# Side-chain requirements of a minibinder against a DUF6023 family protein

The target is a DUF6023 family protein from Streptomyces. Its site is a largely hydrophobic β-sheet face with an exposed edge strand, bordered by loops that carry acidic residues.

Target sequence: MREALGTETIDDRDPLFVEAGVERVGDGIHARPELAPGAEYEVVVACAGKGRVRLSIGGEPTGRGVRCDGVPTTRRASGSRQAMEIDATGEAGAAGMVGWRVSKVKK

Starting 72-residue minibinder: MTKEELRQVAIILEVEGPPGDVELLVIFAAKEFTDEDRKEFERLQKRFAKFGFVVTATFKDNRISSIRRVRQ

The two are predicted to dock like this:
């Protein structure tokens, strides 16, 4: 008796997902998601390669930026009527790939 | 881009649902964007669209320079 090859369930179950992307560090991240006012969001950024990217969210710098070592940096931010500005710009000598994910936080 | 760099960035792109982000990253990492890669990218775009996602890409020097997936 041949076993079933498994149940293929295509599950559209990330209702919290907003967007994600990947860019080359030389181009940087310049994302402008429109987020619900008053809702909380999680922004995850990771960079792989060499150097560091400067990260700002909502126009505010995020401390020391993100090292290009593959370790994600996570920040919380609130939506507003203005699109959220997510910018990550490579510092001098930085190279590689940088990516981001925006997800809504359940309260 | 090396395999390890792809894997590290893929961690931030992990999503549930129609899983295509890894395939998108494979296309992103290709040394040359072939006609077969274009067909695969378009198929992924259509698959994501069935689940309410818009996938876009920019191209430079016959390679994808960025990929973005956004909920419609």
């Amino acid at each position: 008796m041949r076993e079933a090859l498994g149940t293929e369930t295509i599950d559209d179950r990330d209702p919290l997902f907003v967007e994600a992307g990947v860019e080359r560090v030389g181009d940087g991240i310049h994302a402008r998601p429109e987020l619900a006012p008053g809702a909380e969001y999680e922004v995850v950024v990771a960079c792989a390669g060499k150097g560091r990217v400067r990260l700002s969210i909502g126009g505010e710098p995020t401390g020391r930026g993100v090292r290009c070592d593959g370790v994600p940096t996570t920040r919380r931010a609130s939506g507003s009527r203005q699109a959220m500005e997510i910018d990550a710009t490579g510092e001098a000598g930085a190279a590689g790939m940088v990516g981001w994910r925006v997800s809504k936080v359940k309260k | 881009m090396t395999k390890e760099e792809l894997r590290q960035v893929a961690i931030i792109l992990e999503v549930e649902g129609p899983p295509g982000d890894v395939e998108l990253l494979v296309i992103f990492a290709a040394k040359e964007f072939t006609d077969e890669d274009r067909k695969e990218f378009e198929r992924l775009q259509k698959r994501f669209a069935k689940f309410g996602f818009v996938v876009t890409a920019t191209f430079k020097d016959n390679r994808i320079s960025s990929i973005r997936r956004v909920r419609q």

In the starting design, binder helix 1 lies across the sheet, and strand 2 pairs with the target's edge through backbone hydrogen bonds to Val18, Ala20 and Val22. All structures and outcomes here come from computation, not experiment. Mutations are always in the binder, and each variant is compared with its parent, the best design up to that point.

## The sheet face and its rim

With Phe53→Trp in strand 1, the design is predicted to bind far more weakly. The parent's phenylalanine rests against target Phe17, where a larger indole may not fit. The variant cannot be placed reliably on the target, so this explanation is tentative.

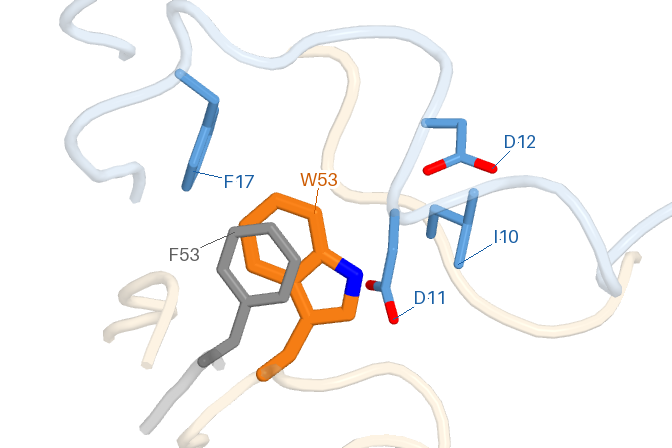
Phe53→Trp near target Ile10, Asp12 and Phe17, with the old side chain gray, the new one orange and target residues blue. Here and below, any dashes link polar atoms that lie close in one sampled model; only those that persist from model to model count as bonds in the text.

Combining Gln8→Glu and Leu13→Arg in helix 1 with Phe28→Trp in helix 2 gives weaker predicted binding. In the parent, Gln8 meets target Gly70, Leu13 covers target Ala20 and Gly21, and Phe28 lies on target Val22, Arg24 and Met97. Added charge or bulk could disturb these mostly nonpolar contacts, but the new pose is uncertain and no mutation can be singled out.

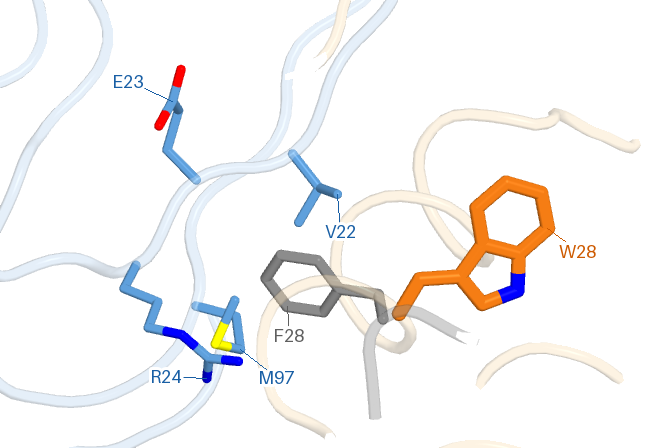
Phe28→Trp beside target Val22, Glu23, Arg24 and Met97, with the variant laid onto the parent's pose.

The Glu14→Pro variant is expected to bind more weakly. Binder Glu14 only grazes target Arg101, so the cost may come from proline disrupting the backbone hydrogen bonding of helix 1. No dependable pose is available to check this.

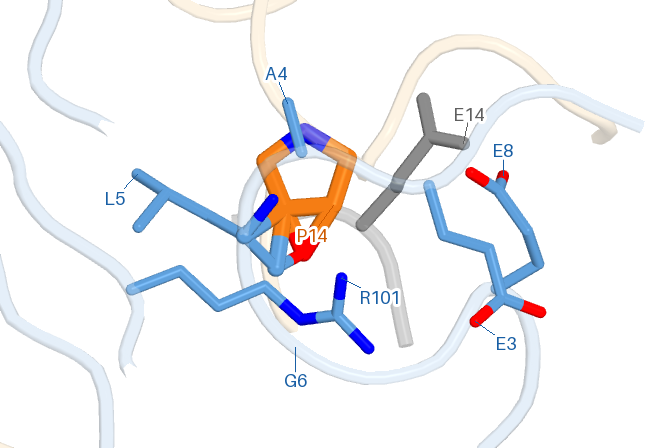
Glu14→Pro with target residues Glu3 to Gly6, Glu8 and Arg101.

Ile11→Pro, Val15→Leu and Glu16→Phe, all in helix 1, yield a variant predicted to bind far more tightly, and it becomes the parent. Position 11, formerly just brushing target Arg101, now sits on Ala48 and Gly70. Position 15 leaves target Phe17 for the patch of Val44, Ala46, Gly99 and Trp100, with a backbone hydrogen bond to Arg101. Position 16 exchanges marginal contact with target Arg13 and Asp14 for packing on Ala20.

Binder Ile12, the patch's previous occupant, now meets target Met97, while binder Met1, Glu5 and Gln8 lose contacts. The helix thus appears to slide along the sheet and present a new set of nonpolar side chains, an effect that belongs to the mutations as a group.

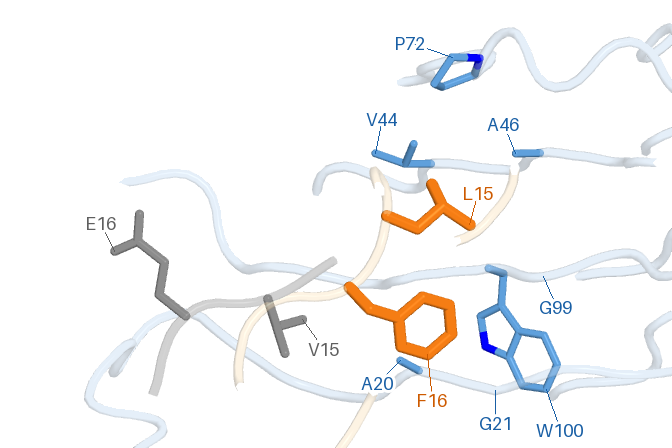
Val15→Leu and Glu16→Phe near target Ala20, Val44, Ala46 and Trp100, with the old binder laid onto the new pose.

## The acidic loop and target Phe17

Predicted binding weakens when Gln8→Glu is joined by Pro19→Met and Phe28→Met in helix 2. Position 8 stays marginal, while Met19 reaches target Asp12 where proline had only skimmed target Glu8. Met28 keeps the backbone hydrogen bond to target Arg24 but loses the ring's packing against Glu23 and Arg24, and binder Phe16 leaves target Ala20. These losses plausibly outweigh the new contact.

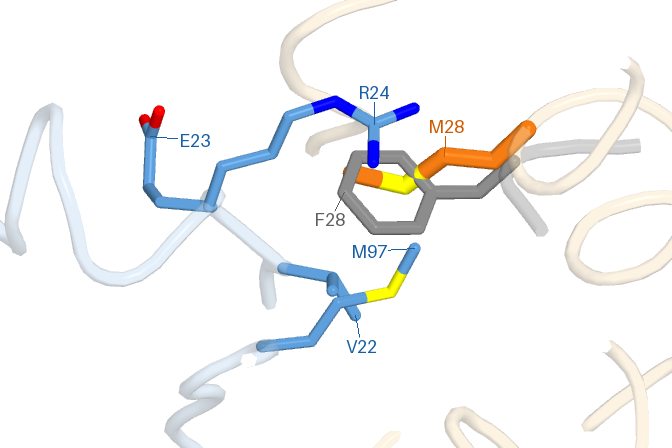
Phe28→Met beside target Val22, Glu23, Arg24 and Met97.

Phe53→Leu alone produces a design modelled to bind more weakly. Leucine still touches target Phe17, so the contacts offer no clear cause. Together with the tryptophan result, this suggests a preference for a flat ring of moderate size.

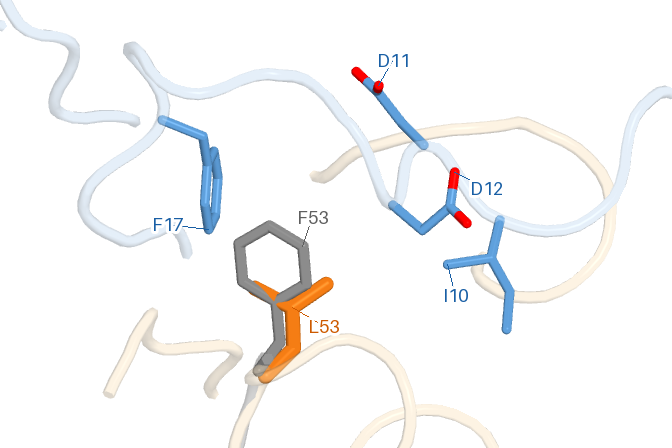
Phe53→Leu near target Ile10, Asp11, Asp12 and Phe17.

Carrying Pro18→Gly, in the loop between helices 1 and 2, the binder is predicted to bind far more tightly, and the mutation is kept. Proline scarcely reaches target Asp11, and glycine makes no lasting contact, so the gain seems indirect. Glycine allows backbone angles that proline forbids and may let the flanking helices settle more comfortably.

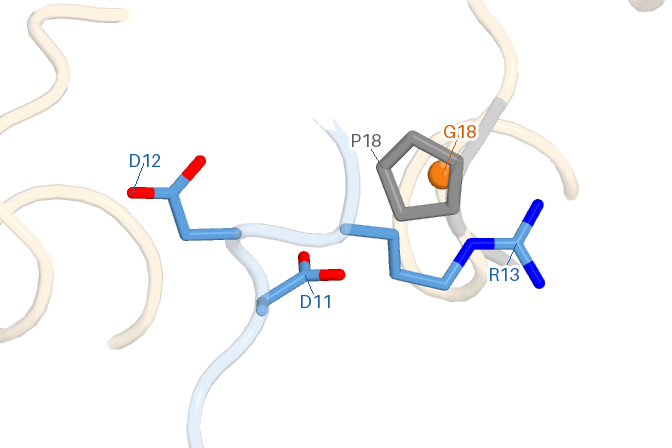
Pro18→Gly near target Asp11, Asp12 and Arg13.

Leu15→Val, Phe51→Asn and Phe53→Leu together lead to far weaker predicted binding. Val15 remains on the sheet patch but no longer reaches target Gly99. In helix 3, Asn51 gives up the phenylalanine's packing on target Ile10 and Asp11, while Leu53 retains target Phe17 but loses Asp12. Phe53→Leu was already unfavorable alone, and the other smaller side chains probably add to the cost.

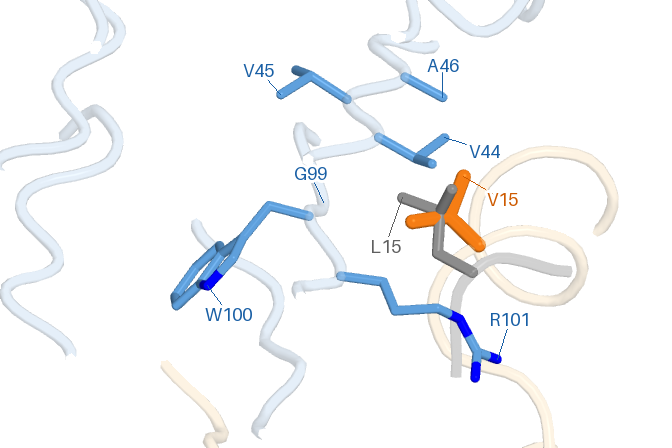
Leu15→Val among target Val44, Ala46, Gly99, Trp100 and Arg101.

The strand 2 variant Arg69→Val is computed to bind more weakly. Either residue packs against target Phe17 and pairs with the backbone of Ala20. Elsewhere, however, binder Arg68 loses its hydrogen bond to target His30 and binder Gln8 leaves target Met97. A new contact between binder Phe53 and target Ile10 apparently does not compensate.

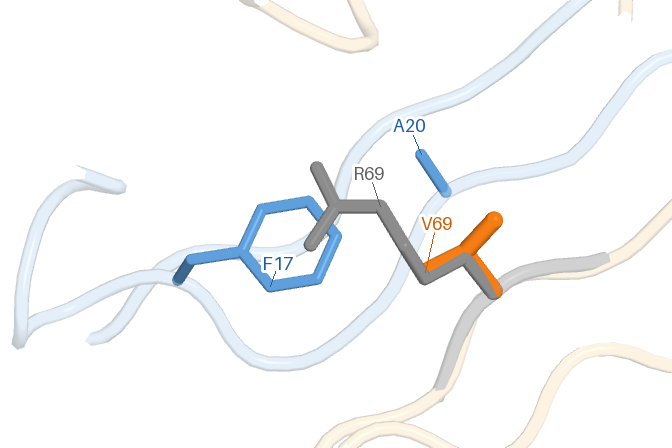
Arg69→Val beside target Phe17 and Ala20.

## The helical face of the binder

With Pro11→Phe, the design is expected to bind far more weakly. Both side chains touch target Gly70, but in the variant binder Leu15 loses target Val44, Ala46 and Gly99. Binder Phe16 now reaches target Val44 and Val45, and binder Glu5 forms a salt bridge with target Arg24. The bulky ring seems to reseat helix 1 at the expense of the leucine's packing.

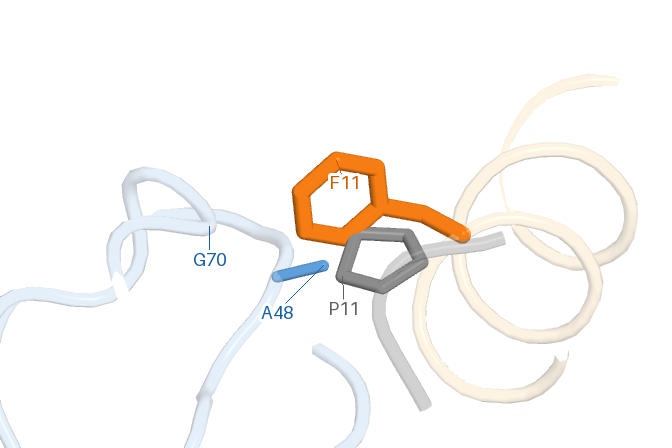
Pro11→Phe beside target Ala48 and Gly70.

Gly20→Glu and Val22→Phe in helix 2 give a variant predicted to bind more tightly, and both are carried forward. Glu20 rests on target Ile10, where glycine had no stable contact, whereas binder position 22 has no persistent partner before or after. Binder Gln8 also gains target Gly49, and binder Arg68 gains target Ala31. Added packing or a steadier helix after the loss of glycine could be responsible, but the two mutations are not tested separately.

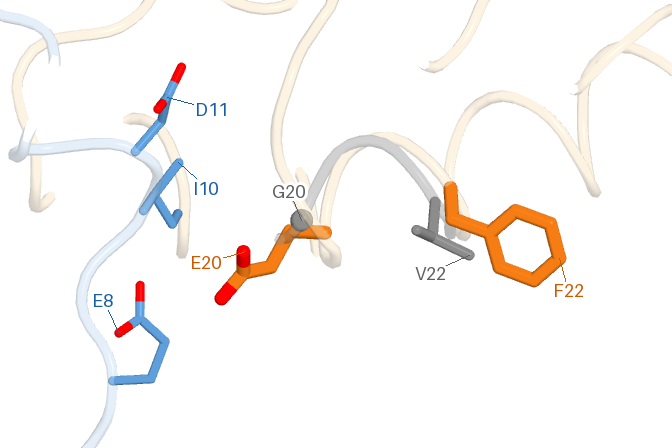
Gly20→Glu and Val22→Phe with target Glu8, Ile10 and Asp11.

## The edge strand and the patch around target Trp100

Much weaker binding is predicted for Phe53→Val with Arg68→Ile. Val53 falls short of target Phe17 and only brushes Asp12. The parent's Arg68 forms a salt bridge with target Glu23, hydrogen-bonds to the His30 backbone and lies against Ala31 and Trp100. Isoleucine preserves only the Trp100 contact, so lost aromatic packing and lost polar bonds may both contribute.

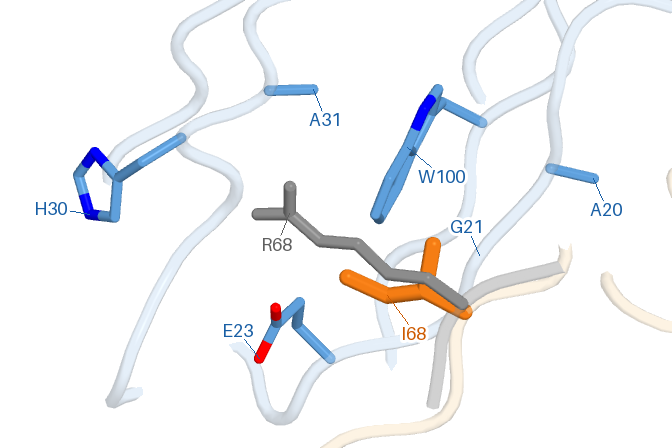
Arg68→Ile among target Glu23, His30, Ala31 and Trp100.

The Leu15→Asp variant is modelled to bind far more weakly. Aspartate abandons the hydrophobic patch for a salt bridge with target Arg101, the binder shifts, and its Gln8 loses target Ala48, Gly49 and Met97. Burying a carboxylate on a nonpolar surface is costly, and the ion pair appears a poor substitute for leucine's packing.

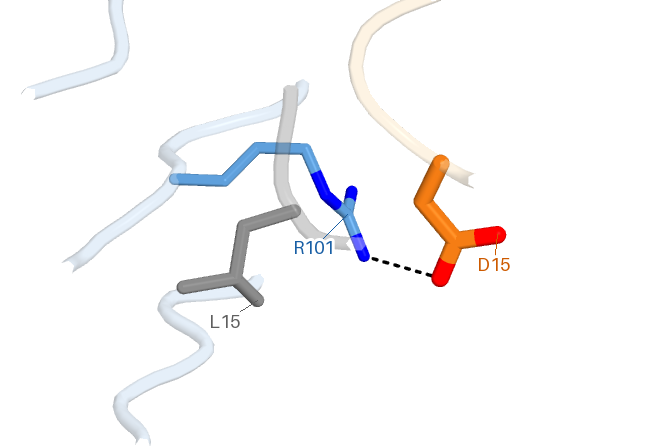
Leu15→Asp with target Arg101, with the old binder laid onto the new pose.

Pairing Leu15→Val with Arg69→Val greatly weakens predicted binding. Val69 preserves arginine's contacts with target Phe17 and Ala20, but Val15 merely grazes target Ala46 and Pro72 and lacks the backbone bond to Arg101. Arg69→Val alone cost less in an earlier parent, which suggests that the shorter, β-branched residue at position 15 adds a penalty.

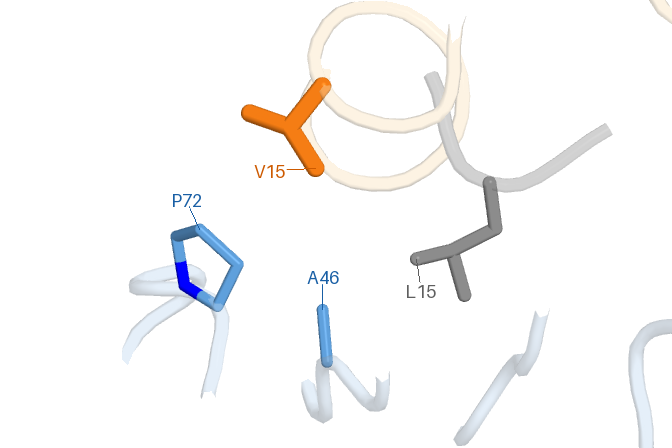
Leu15→Val near target Ala46 and Pro72, with the old binder superposed on the new pose.

Arg71→Trp, at the end of strand 2, leaves predicted binding essentially unchanged, and the parent is retained. Arginine hydrogen-bonds to the backbone of target Asp14 and Phe17 and touches Pro15. Tryptophan trades these contacts for packing on target Val18 while keeping the backbone pairing with that residue, an exchange that seems roughly even.

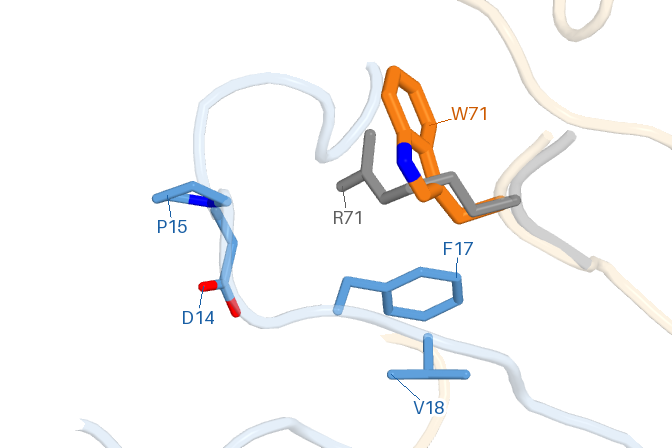
Arg71→Trp beside target Asp14, Pro15, Phe17 and Val18.

A variant bearing Gln8→Val, Pro11→Glu and Phe16→Tyr is predicted to bind far more weakly. Val8 keeps target Ala48 and Met97 but loses Gly49, and Glu11 brings a charge against target Ala48 and Gly70. Tyr16 stays on target Ala20 but replaces packing on Gly21 and Val22 with a hydrogen bond to the Gly21 backbone. Polar groups may suit this face poorly, although the individual effects are unresolved.

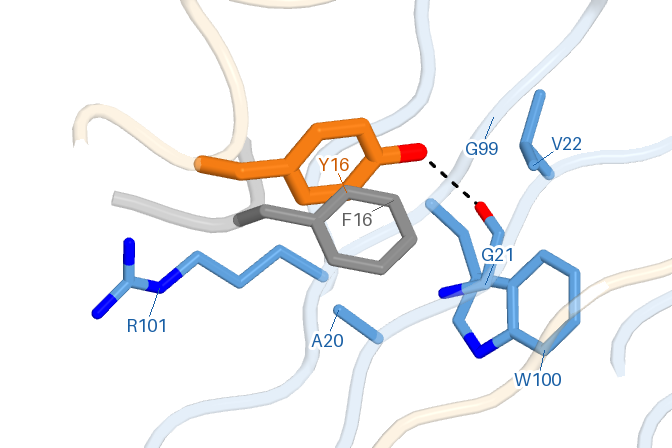
Phe16→Tyr near target Ala20, Gly21, Val22 and Trp100.

For Leu15→Lys, computed binding is far weaker. Lysine leaves the hydrophobic patch and makes only glancing contact with target Pro72 and Arg101. The binder moves, separating its Gln8 from target Ala48 and Gly49 and its Ile12 from target Val22. As with aspartate, the likely difficulty is placing a charge on a nonpolar surface.

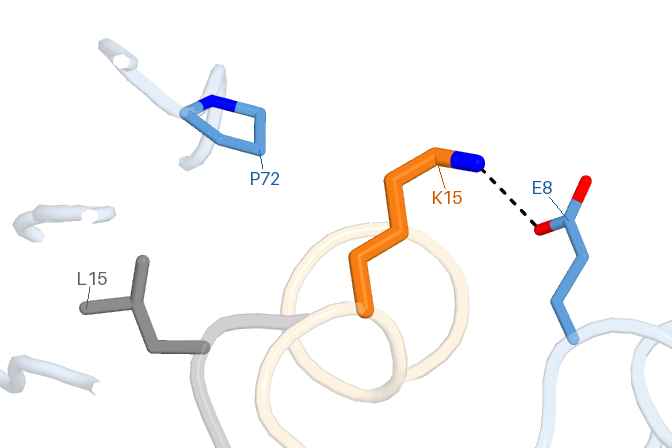
Leu15→Lys near target Glu8 and Pro72, with the old binder laid onto the new pose.

With Arg63→Glu and Arg68→Ile in strand 2, the design is expected to bind far more weakly. Glu63 turns a like-charge approach to target Arg24 into a salt bridge, but Ile68 again loses target Glu23, His30 and Ala31. The pose changes, and binder Phe16 and Leu25 both leave target Val22. Any benefit of the new ion pair may be masked by the loss of Arg68.

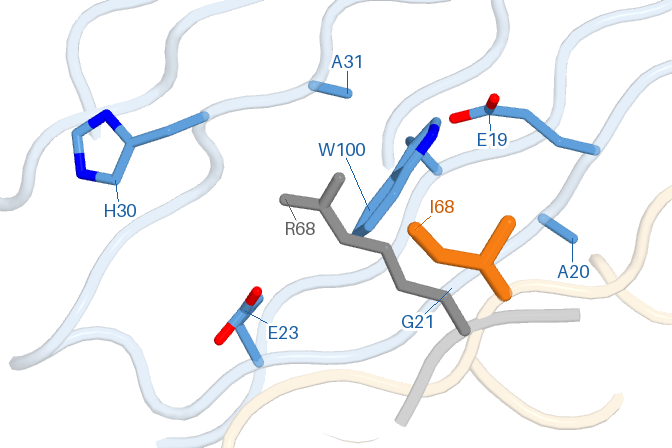
Arg68→Ile near target Glu19, Glu23, His30, Ala31 and Trp100.

## The interface as a whole

The best design carries Ile11→Pro, Val15→Leu, Glu16→Phe, Pro18→Gly, Gly20→Glu and Val22→Phe. It is predicted to bind far more tightly than the starting design, and its interface is modelled with confidence.

Final sequence: MTKEELRQVAPILELFGGPEDFELLVIFAAKEFTDEDRKEFERLQKRFAKFGFVVTATFKDNRISSIRRVRQ

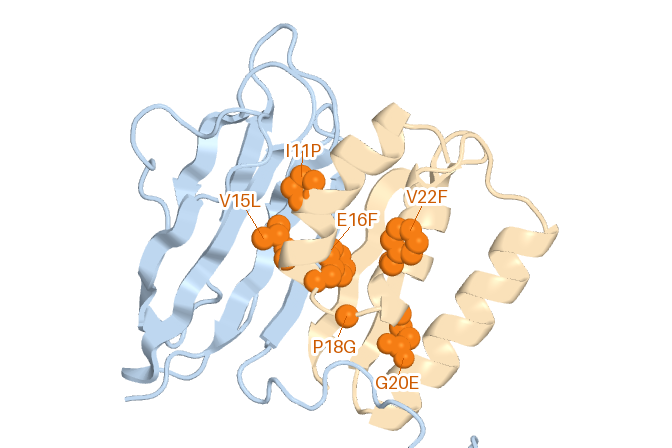
The final complex, with the target pale blue, the binder pale orange and side chains that differ from the start as orange spheres.

The predictions favor a nonpolar helical face on the target's sheet. Its clearest requirement is leucine at binder position 15, over target Val44, Ala46, Gly99 and Trp100. It is flanked by a compact proline at position 11 and by Ile12 and Phe16, with binder Phe28 covering target Val22 and Met97. Glycine is preferred to proline at loop position 18, and phenylalanine to leucine or tryptophan at position 53, against target Phe17. Binder Glu20 and Phe51 help cover target Ile10.

Along the edge, the favored design pairs strand 2 with the target backbone and keeps arginine at binder positions 68 and 69, the former bridging to target Glu23, although Arg68 is tested only in combinations. Position 71 accepts either arginine or tryptophan. The predictions argue against charge of either sign at position 15, a bulky ring at 11 and, less certainly, valine at 15 or proline at 14. They also discourage giving up hydrophobic packing for a new salt bridge.